# Designing a minibinder against a bacterial AIG2 family protein

The target is an AIG2 family protein from bacteria, and the binder is a 66-residue minibinder.

Target sequence: MSEVIYYGAYGSNLLRERFLVYIKGGVYEGKKYEGCRDKTEPVDMGWMYVPYRLYFAKSSSRWENKGVAFLSCEKEKNPEFYSVIRLWKITVEQFYDIQEQEGESWYDHILELGEKDGVKIKTITGRWTNEIQSPSEKYLKVIEKGLKETTNWDDEKIRVYLRKFLQKGIF

Starting binder sequence: SAEALVFQIMAKLYEDEGFDIEAFLEQRSESQLRSLQEAKERGELPEPMWGYDKLVPFLERRLGSR

Here is the predicted structure of the unmutated complex.
């Protein structure tokens, strides 16, 4: 029996098609992924707000040398800046196999987000608030599709949500 | 609005271990509760970690079941 966890997706992994590449392997946007040792597909367990702020940082050559998504490791005091996570039920082995596939050391921090139904919720992020960088439109479109798939929000609400986290000087 | 109430509930859940969501909901107006019920029916409410299993039963008792 494999121990389970909920993976909290807040960025491009909100989109099932994108997240599955980390699980099953394959080519996504020109990059090859080995996948997890365990190829069992994740189970969608819904979504929730978490008291950690979405932000964009670094310079990803894969994403037009623009920022990619992270969650702040500091608890957010203003609930209007809580972030959406999608809960993917996976195994603990898959969780660490996903982290290993990031390729660069940017996603090196495991953040505990709580529990649901006795199952721990965790995510993978990094501490890059000193390297804020706006994301590319292409990267944002992936997140928008993931939010559409995750929530029943219309396009306007999705854009309002994301716009909150694109403002400069927020840290 | 329903979103404002959800943010209030989530803030309480994350900041106050002793938060009693049912007591909080008892103090809401019928209009506020119907807003939450409509959002739930549209599938727009999140899956809150600690309070969700009490929200739906509360709405059913106060406003009627489906």
């Amino acid at each position: 029996m494999s121990e389970v966890i909920y993976y909290g997706a807040y960025g491009s992994n909100l989109l099932r098609e994108r997240f599955l590449v980390y699980i099953k392997g394959g080519v996504y946007e020109g990059k090859k992924y080995e996948g997890c040792r365990d190829k069992t597909e994740p189970v969608d367990m819904g979504w929730m707000y978490v008291p950690y702020r979405l932000y964009f940082a670094k310079s990803s050559s894969r994403w037009e040398n623009k920022g990619v998504a992270f969650l702040s490791c500091e608890k957010e005091k203003n609930p209007e800046f809580y972030s959406v996570i999608r809960l993917w039920k996976i195994t603990v082995e898959q969780f660490y196999d996903i982290q290993e596939q990031e390729g660069e050391s940017w996603y090196d921090h495991i953040l505990e987000l709580g529990e649901k139904d006795g199952v721990k919720i965790k995510t993978i992020t990094g501490r890059w608030t000193n390297e804020i960088q706006s994301p590319s439109e292409k990267y944002l479109k992936v997140i928008e599709k993931g939010l559409k798939e995750t929530t029943n929000w219309d396009d306007e609400k999705i854009r309002v949500y994301l716009r909150k986290f694109l403002q400069k000087g927020i840290f | 609005s329903a979103e404002a109430l959800v943010f209030q509930i989530m803030a309480k859940l994350y900041e106050d271990e002793g938060f009693d969501i049912e007591a909080f909901l008892e103090q809401r107006s019928e209009s506020q509760l119907r807003s939450l019920q409509e959002a739930k029916e549209r599938g727009e409410l999140p899956e809150p970690m600690w309070g969700y299993d009490k929200l739906v039963p509360f709405l059913e008792r106060r406003l009627g079941s489906r």

Every structure, contact and outcome here is computed, not measured; whether any of these designs binds in reality is unknown.

## The site

The target offers a mostly hydrophobic surface. One strand runs from Met45 to Val50, with Leu87, Leu113 to Lys116 and Ile121 on strands nearby. Loops add Pro51, Pro79, Tyr82, Asn152 and Trp153, and a helix supplies Lys157. The binder approaches with its helix 1 and with a loop spanning roughly residues 43 to 50. Each candidate below changes the incumbent, the best design so far.

## The start of helix 1 and the loop tip

Q: What happens when binder glutamate 3 becomes aspartate and tryptophan 50 becomes phenylalanine?

A: The candidate is expected to be a stronger binder and becomes the incumbent. Asp3 keeps the salt bridge that Glu3 made with target Lys157. Trp50 had no lasting contact, and Phe50 only grazes target Glu115, while binder Glu44 now rests against Trp153. These small shifts don't explain the gain, and the two mutations can't be separated.

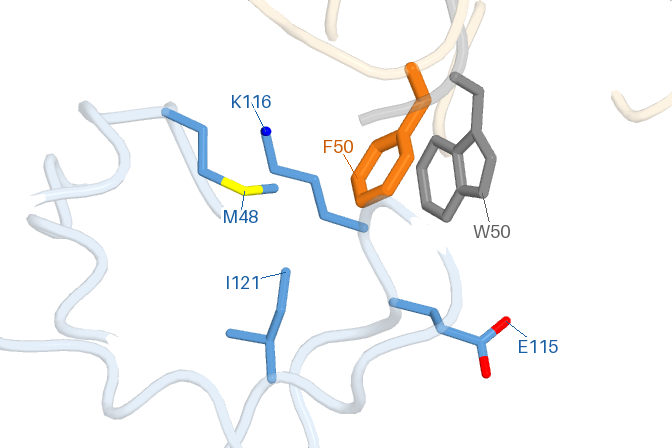
Tryptophan 50 to phenylalanine in the binder, with the old side chain gray, the new one orange, and target Met48, Glu115, Lys116 and Ile121 blue. Each close-up shows one of several predicted models, with close polar atoms joined by dashes; some don't hold up in repeat predictions, and the text doesn't count them.

## The face of helix 1

Q: Can phenylalanine 7 be mutated to proline?

A: This candidate is computed to be unfavorable, so the incumbent stays. Phe7 lies against target Tyr49, Pro79 and Glu80. With proline, the model no longer settles on a reliable placement of the binder, so there are no new contacts to explain the loss.

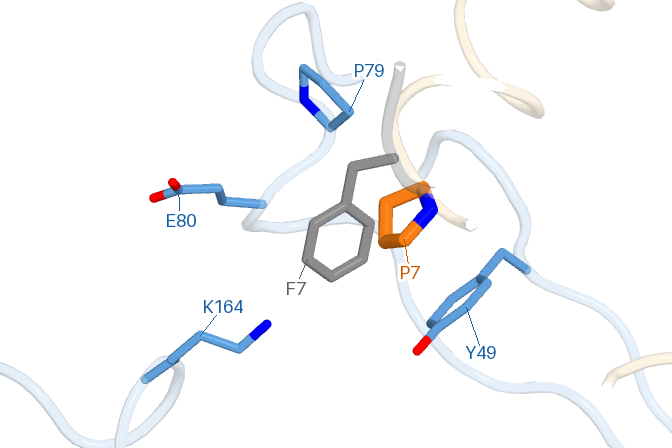
Phenylalanine 7 to proline in the binder, near target Tyr49, Pro79, Glu80 and Lys164.

Q: What does methionine 10 to glutamine do?

A: It is expected to be a much weaker binder, and the incumbent is kept. Met10 sits against the rings of target Tyr49 and Tyr82; the glutamine version has no dependable pose. A likely reason is polarity: an amide is less at home than a thioether against two aromatic rings.

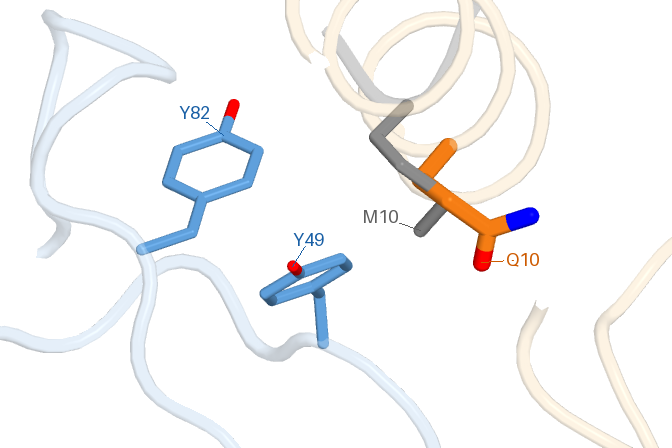
Methionine 10 to glutamine in the binder, near target Tyr49 and Tyr82.

## The loop and its flank

Q: How does the design respond to arginine 42 to valine together with methionine 49 to tyrosine?

A: The pair is computed to be unfavorable and is set aside. Residue 42 just grazes target Asn152 either way. Binder Tyr49 keeps Met49's contact with target Met48 and adds Lys116 and Ile121, but Glu44 loses Trp153. Extra contacts evidently don't guarantee a better prediction, and neither mutation can be singled out.

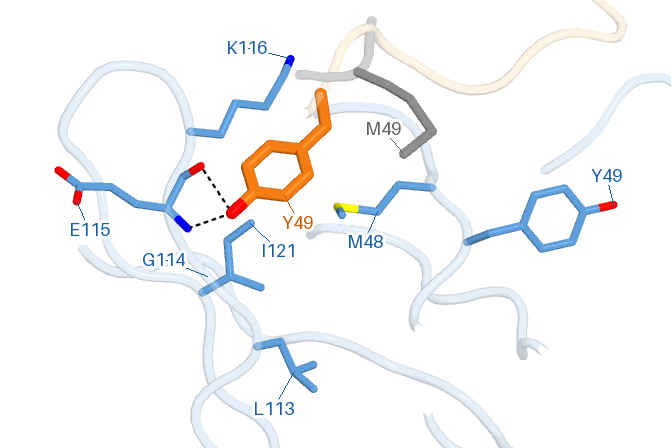
Methionine 49 to tyrosine in the binder, near target Met48, Tyr49, Leu113, Gly114, Glu115, Lys116 and Ile121.

Q: What if glutamate 47 becomes asparagine?

A: The candidate is expected to be a stronger binder and takes over as the incumbent. Glu47 merely grazed target Trp47. The side chain of Asn47 hydrogen-bonds to the backbone of Met45, and its backbone pairs with that of Trp47. A short, neutral amide probably suits this strand's polar backbone better than a charged acid.

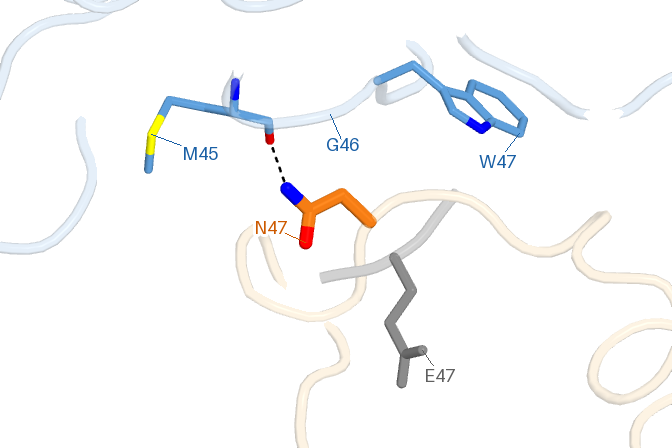
Glutamate 47 to asparagine in the binder, near target Met45, Gly46 and Trp47.

Q: And arginine 42 to valine on its own?

A: Alone, too, it is expected to be a weaker binder, and the incumbent holds. The backbone of Val42 gains a hydrogen bond to target Asn152, and binder Pro48 moves against Lys116, but Asn47 loses its bond to the backbone of Met45. With gains and losses mixed, the contacts give no clear reason.

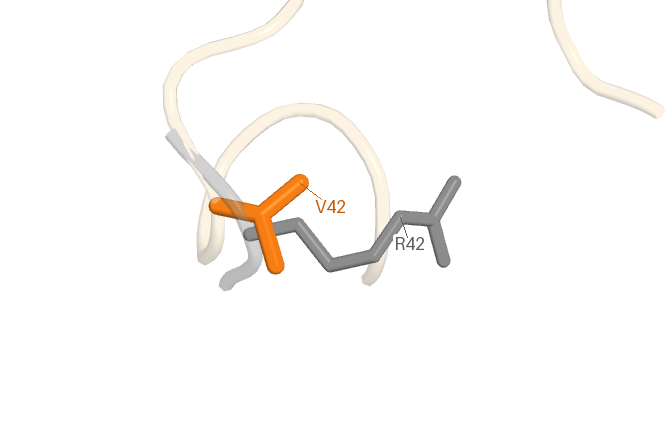
Arginine 42 to valine in the binder, with no target residue close enough to be drawn.

Q: Does proline 46 tolerate mutation to glycine?

A: The change is computed to be unfavorable, so proline stays. Pro46 lies against target Trp47 and Tyr49, whereas Gly46 only skims Trp47. The probable reason is size: glycine has no side chain to cover those aromatic rings.

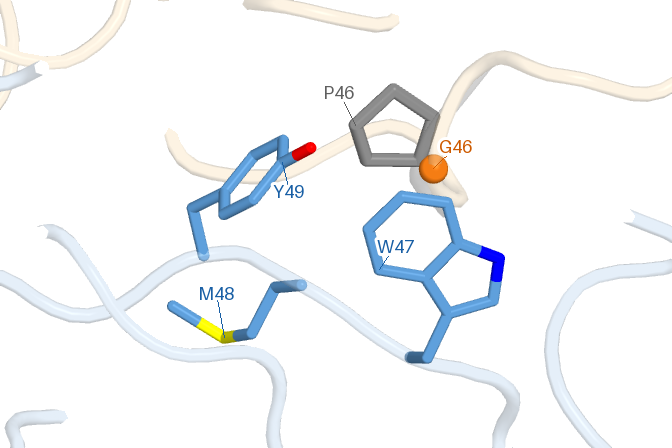
Proline 46 to glycine in the binder, near target Trp47, Met48 and Tyr49.

## Helix 1 and the entrance to the loop

Q: What if methionine 10 becomes arginine?

A: This candidate is expected to be a much weaker binder, and the incumbent remains. Met10 again starts against target Tyr49 and Tyr82, and the arginine version yields no trustworthy pose. As with glutamine, a strongly polar group, here also charged, seems a poor replacement for a hydrophobic side chain.

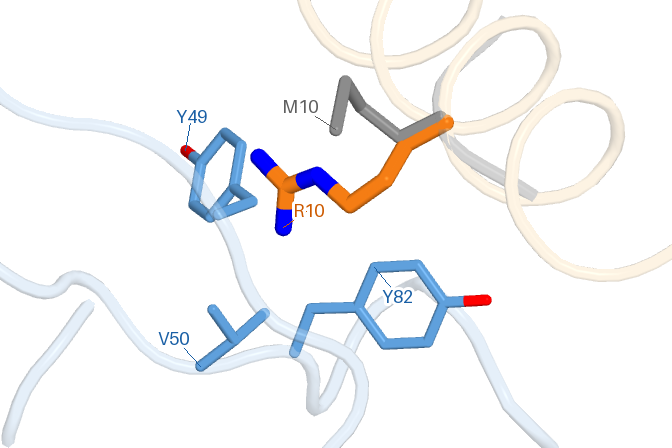
Methionine 10 to arginine in the binder, with the variant laid onto the earlier design's pose near target Tyr49, Val50 and Tyr82.

Q: How do glutamate 44 to glutamine and leucine 45 to methionine fare together?

A: Together they are computed to be highly unfavorable and are not carried forward. Glu44 rests on target Trp153, and Leu45 grazes Trp47. No reliable pose emerges for the double mutant. Glutamine removes a negative charge, while methionine stays hydrophobic, but this candidate can't show which change matters.

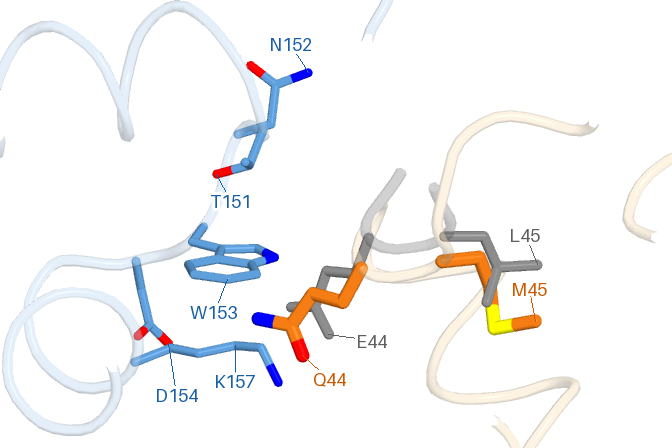
Glutamate 44 to glutamine and leucine 45 to methionine in the binder, near target Thr151, Asn152, Trp153, Asp154 and Lys157.

## The middle and tip of the loop

Q: Could asparagine 47 be replaced by tryptophan?

A: The replacement is expected to be a weaker binder, leaving the incumbent in place. Binder Trp47 keeps the backbone pairing with target Trp47, and Pro48 gains contact with Lys116. What disappears is the side-chain hydrogen bond to the backbone of Met45, a plausible reason for the decline.

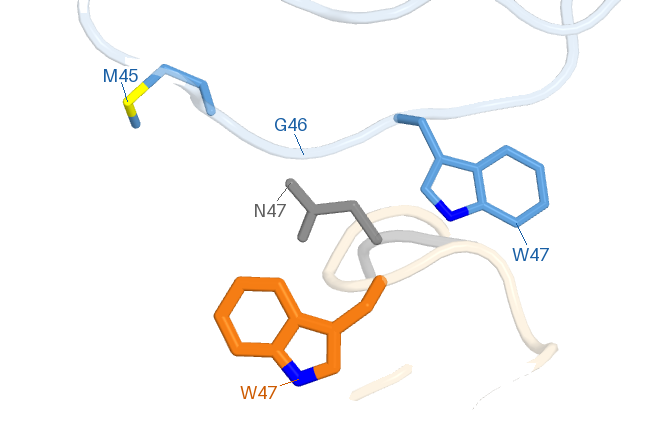
Asparagine 47 to tryptophan in the binder, near target Met45, Gly46 and Trp47.

Q: What does phenylalanine 50 to leucine do?

A: It is computed to be unfavorable, and phenylalanine is retained. In the incumbent, Phe50 now touches target Tyr6, Met45, Met48, Leu87, Lys116 and Ile121; Leu50 holds none of them steadily. Leucine is smaller and lacks an aromatic ring, which may leave this patch poorly covered.

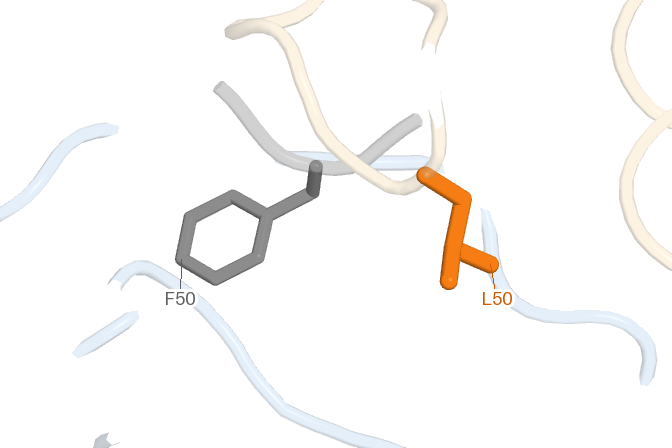
Phenylalanine 50 to leucine, with the old binder laid onto the new pose and no target residue close enough to be drawn.

Q: What about phenylalanine 50 to methionine with aspartate 53 to leucine?

A: This combination is expected to be a much weaker binder, so the incumbent stands. Met50 loses the broad contacts of Phe50, and Leu53 can't replace Asp53's salt bridge with target Lys116. Pro48 gains only Met48. Either loss could contribute; the pair doesn't reveal their shares.

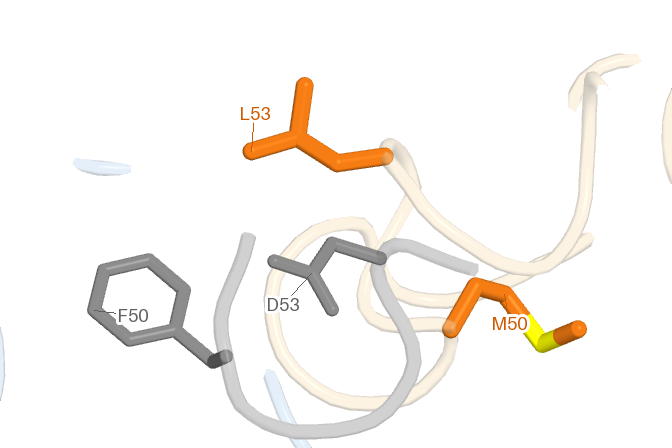
Phenylalanine 50 to methionine and aspartate 53 to leucine, with the old binder laid onto the new pose and no target residue close enough to be drawn.

## Positions 44 and 11

Q: Will proline serve in place of glutamate 44?

A: The candidate is computed to be highly unfavorable, and glutamate stays. Glu44 leans on target Trp153, but the proline version has no pose worth trusting. Losing the acidic side chain is a possible reason, though no contacts are available to confirm it.

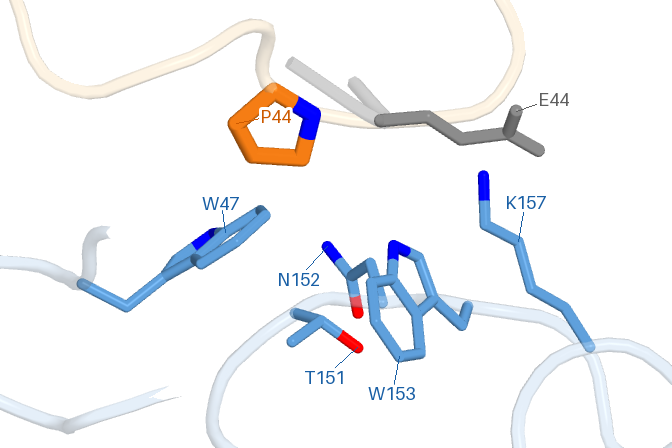
Glutamate 44 to proline in the binder, near target Trp47, Thr151, Asn152, Trp153 and Lys157.

Q: What follows from alanine 11 to proline?

A: A much weaker binder is expected, and the incumbent is unchanged. Pro11 still touches target Pro79, but binder Tyr14 loses Val50. Proline lacks the backbone N–H that helices normally use, so it may disturb helix 1 here.

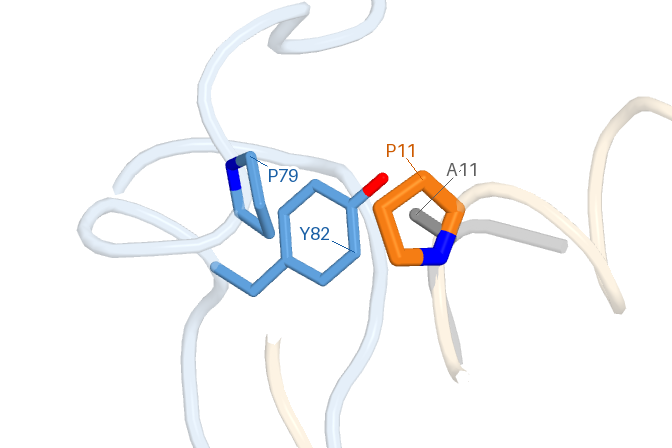
Alanine 11 to proline in the binder, near target Pro79 and Tyr82.

## Neighbors 47 and 48, and helix 1

Q: Does asparagine 47 to arginine work?

A: This mutation is computed to be unfavorable, so asparagine is kept. Arg47 retains the backbone pairing with target Trp47, and Pro48 picks up Gly46 and Lys116. As with tryptophan, the side-chain bond to the backbone of Met45 is gone, which may outweigh those gains.

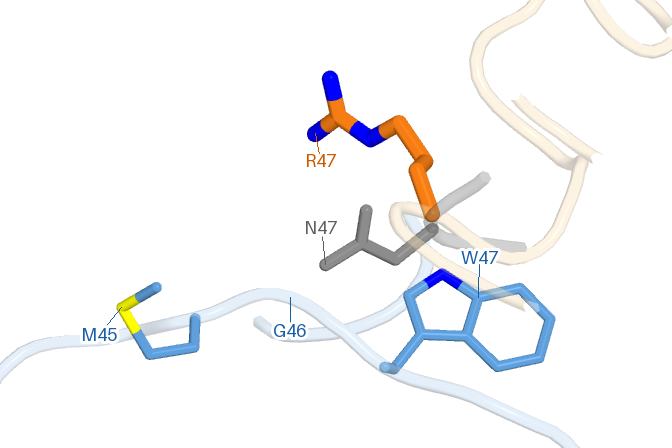
Asparagine 47 to arginine in the binder, near target Met45, Gly46 and Trp47.

Q: What changes when proline 48 becomes glycine?

A: The candidate is expected to be a stronger binder and becomes the incumbent. Pro48 had no steady contact. The backbone of Gly48 hydrogen-bonds with that of target Trp47 and also to Lys116. Asn47's side chain switches from the backbone of Met45 to that of Trp47, and Ala11 loses Pro79. Glycine's free backbone N–H, absent in proline, may help.

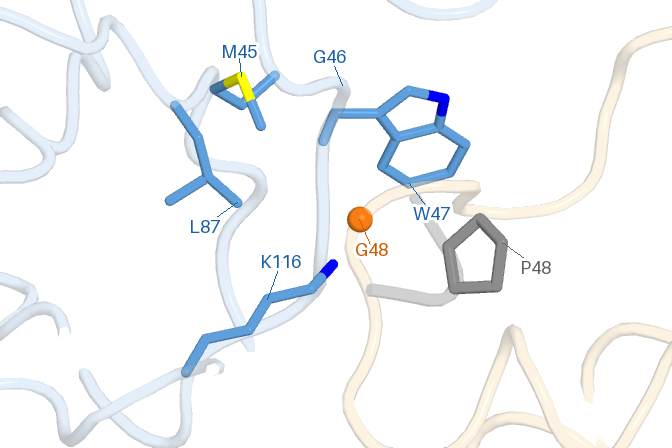
Proline 48 to glycine, with the old binder laid onto the new pose near target Met45, Gly46, Trp47, Leu87 and Lys116.

Q: How does phenylalanine 7 to proline behave in this new setting?

A: Here it is computed to be favorable, and it replaces the incumbent. Pro7 keeps Phe7's contacts with target Tyr49 and Pro79. Ala11 gains Tyr82, Glu44 gains Asn152, and Tyr14's side chain bonds to the backbone of Leu113 instead of Tyr49. Met10 loses Tyr49, and Tyr14 loses Val50. The same mutation was unfavorable before Asn47 and Gly48 were present, so its effect appears to depend on context; the contacts don't prove why.

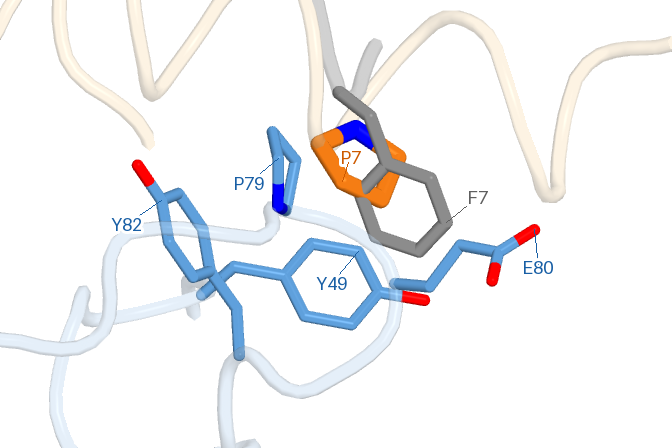
Phenylalanine 7 to proline in the binder, near target Tyr49, Pro79, Glu80 and Tyr82.

## The best design and what this target wants

The overall best design carries Asp3, Pro7, Asn47, Gly48 and Phe50, and is expected to be a much stronger binder than the starting design.

Final binder sequence: SADALVPQIMAKLYEDEGFDIEAFLEQRSESQLRSLQEAKERGELPNGMFGYDKLVPFLERRLGSR

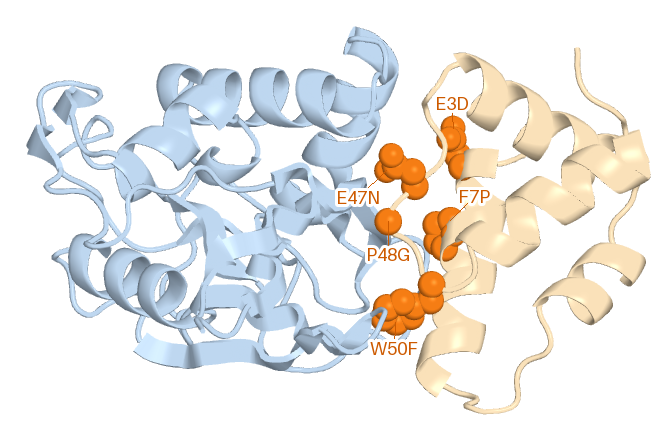
The whole final complex, with the target pale blue, the binder pale orange, and the side chains that differ from the start shown as orange spheres.

The predictions favor a hydrophobic helix face meeting a loop that bonds to the target's strand. On helix 1, position 10 calls for a hydrophobic side chain such as methionine; glutamine and arginine both fare badly. Position 11 favors small alanine over proline. Position 7 accepts proline only in the later setting, so it should be retested whenever the loop changes.

In the loop, Pro46 covers target Trp47 and Tyr49, and glycine is a poor substitute. Position 47 favors asparagine, whose side chain reaches the strand's backbone, over glutamate, tryptophan or arginine. Glycine suits position 48, where its backbone bonds to the target. Phenylalanine is the best-supported choice at 50: leucine alone is worse, while the evidence on tryptophan and methionine comes from paired mutations.

Charge matters around target Lys157, where Asp3 and Glu44 both form salt bridges in the final model. Keeping an acid at 44 is sensible, though the glutamine result is confounded by its partner; the benefit of aspartate over glutamate at 3 is likewise unproven. Arg42 sits near Lys157 with like charge, yet valine there is predicted to be worse, so that position remains unexplained. Asp53 is worth keeping for its possible pairing with Lys116, but it was never tested alone.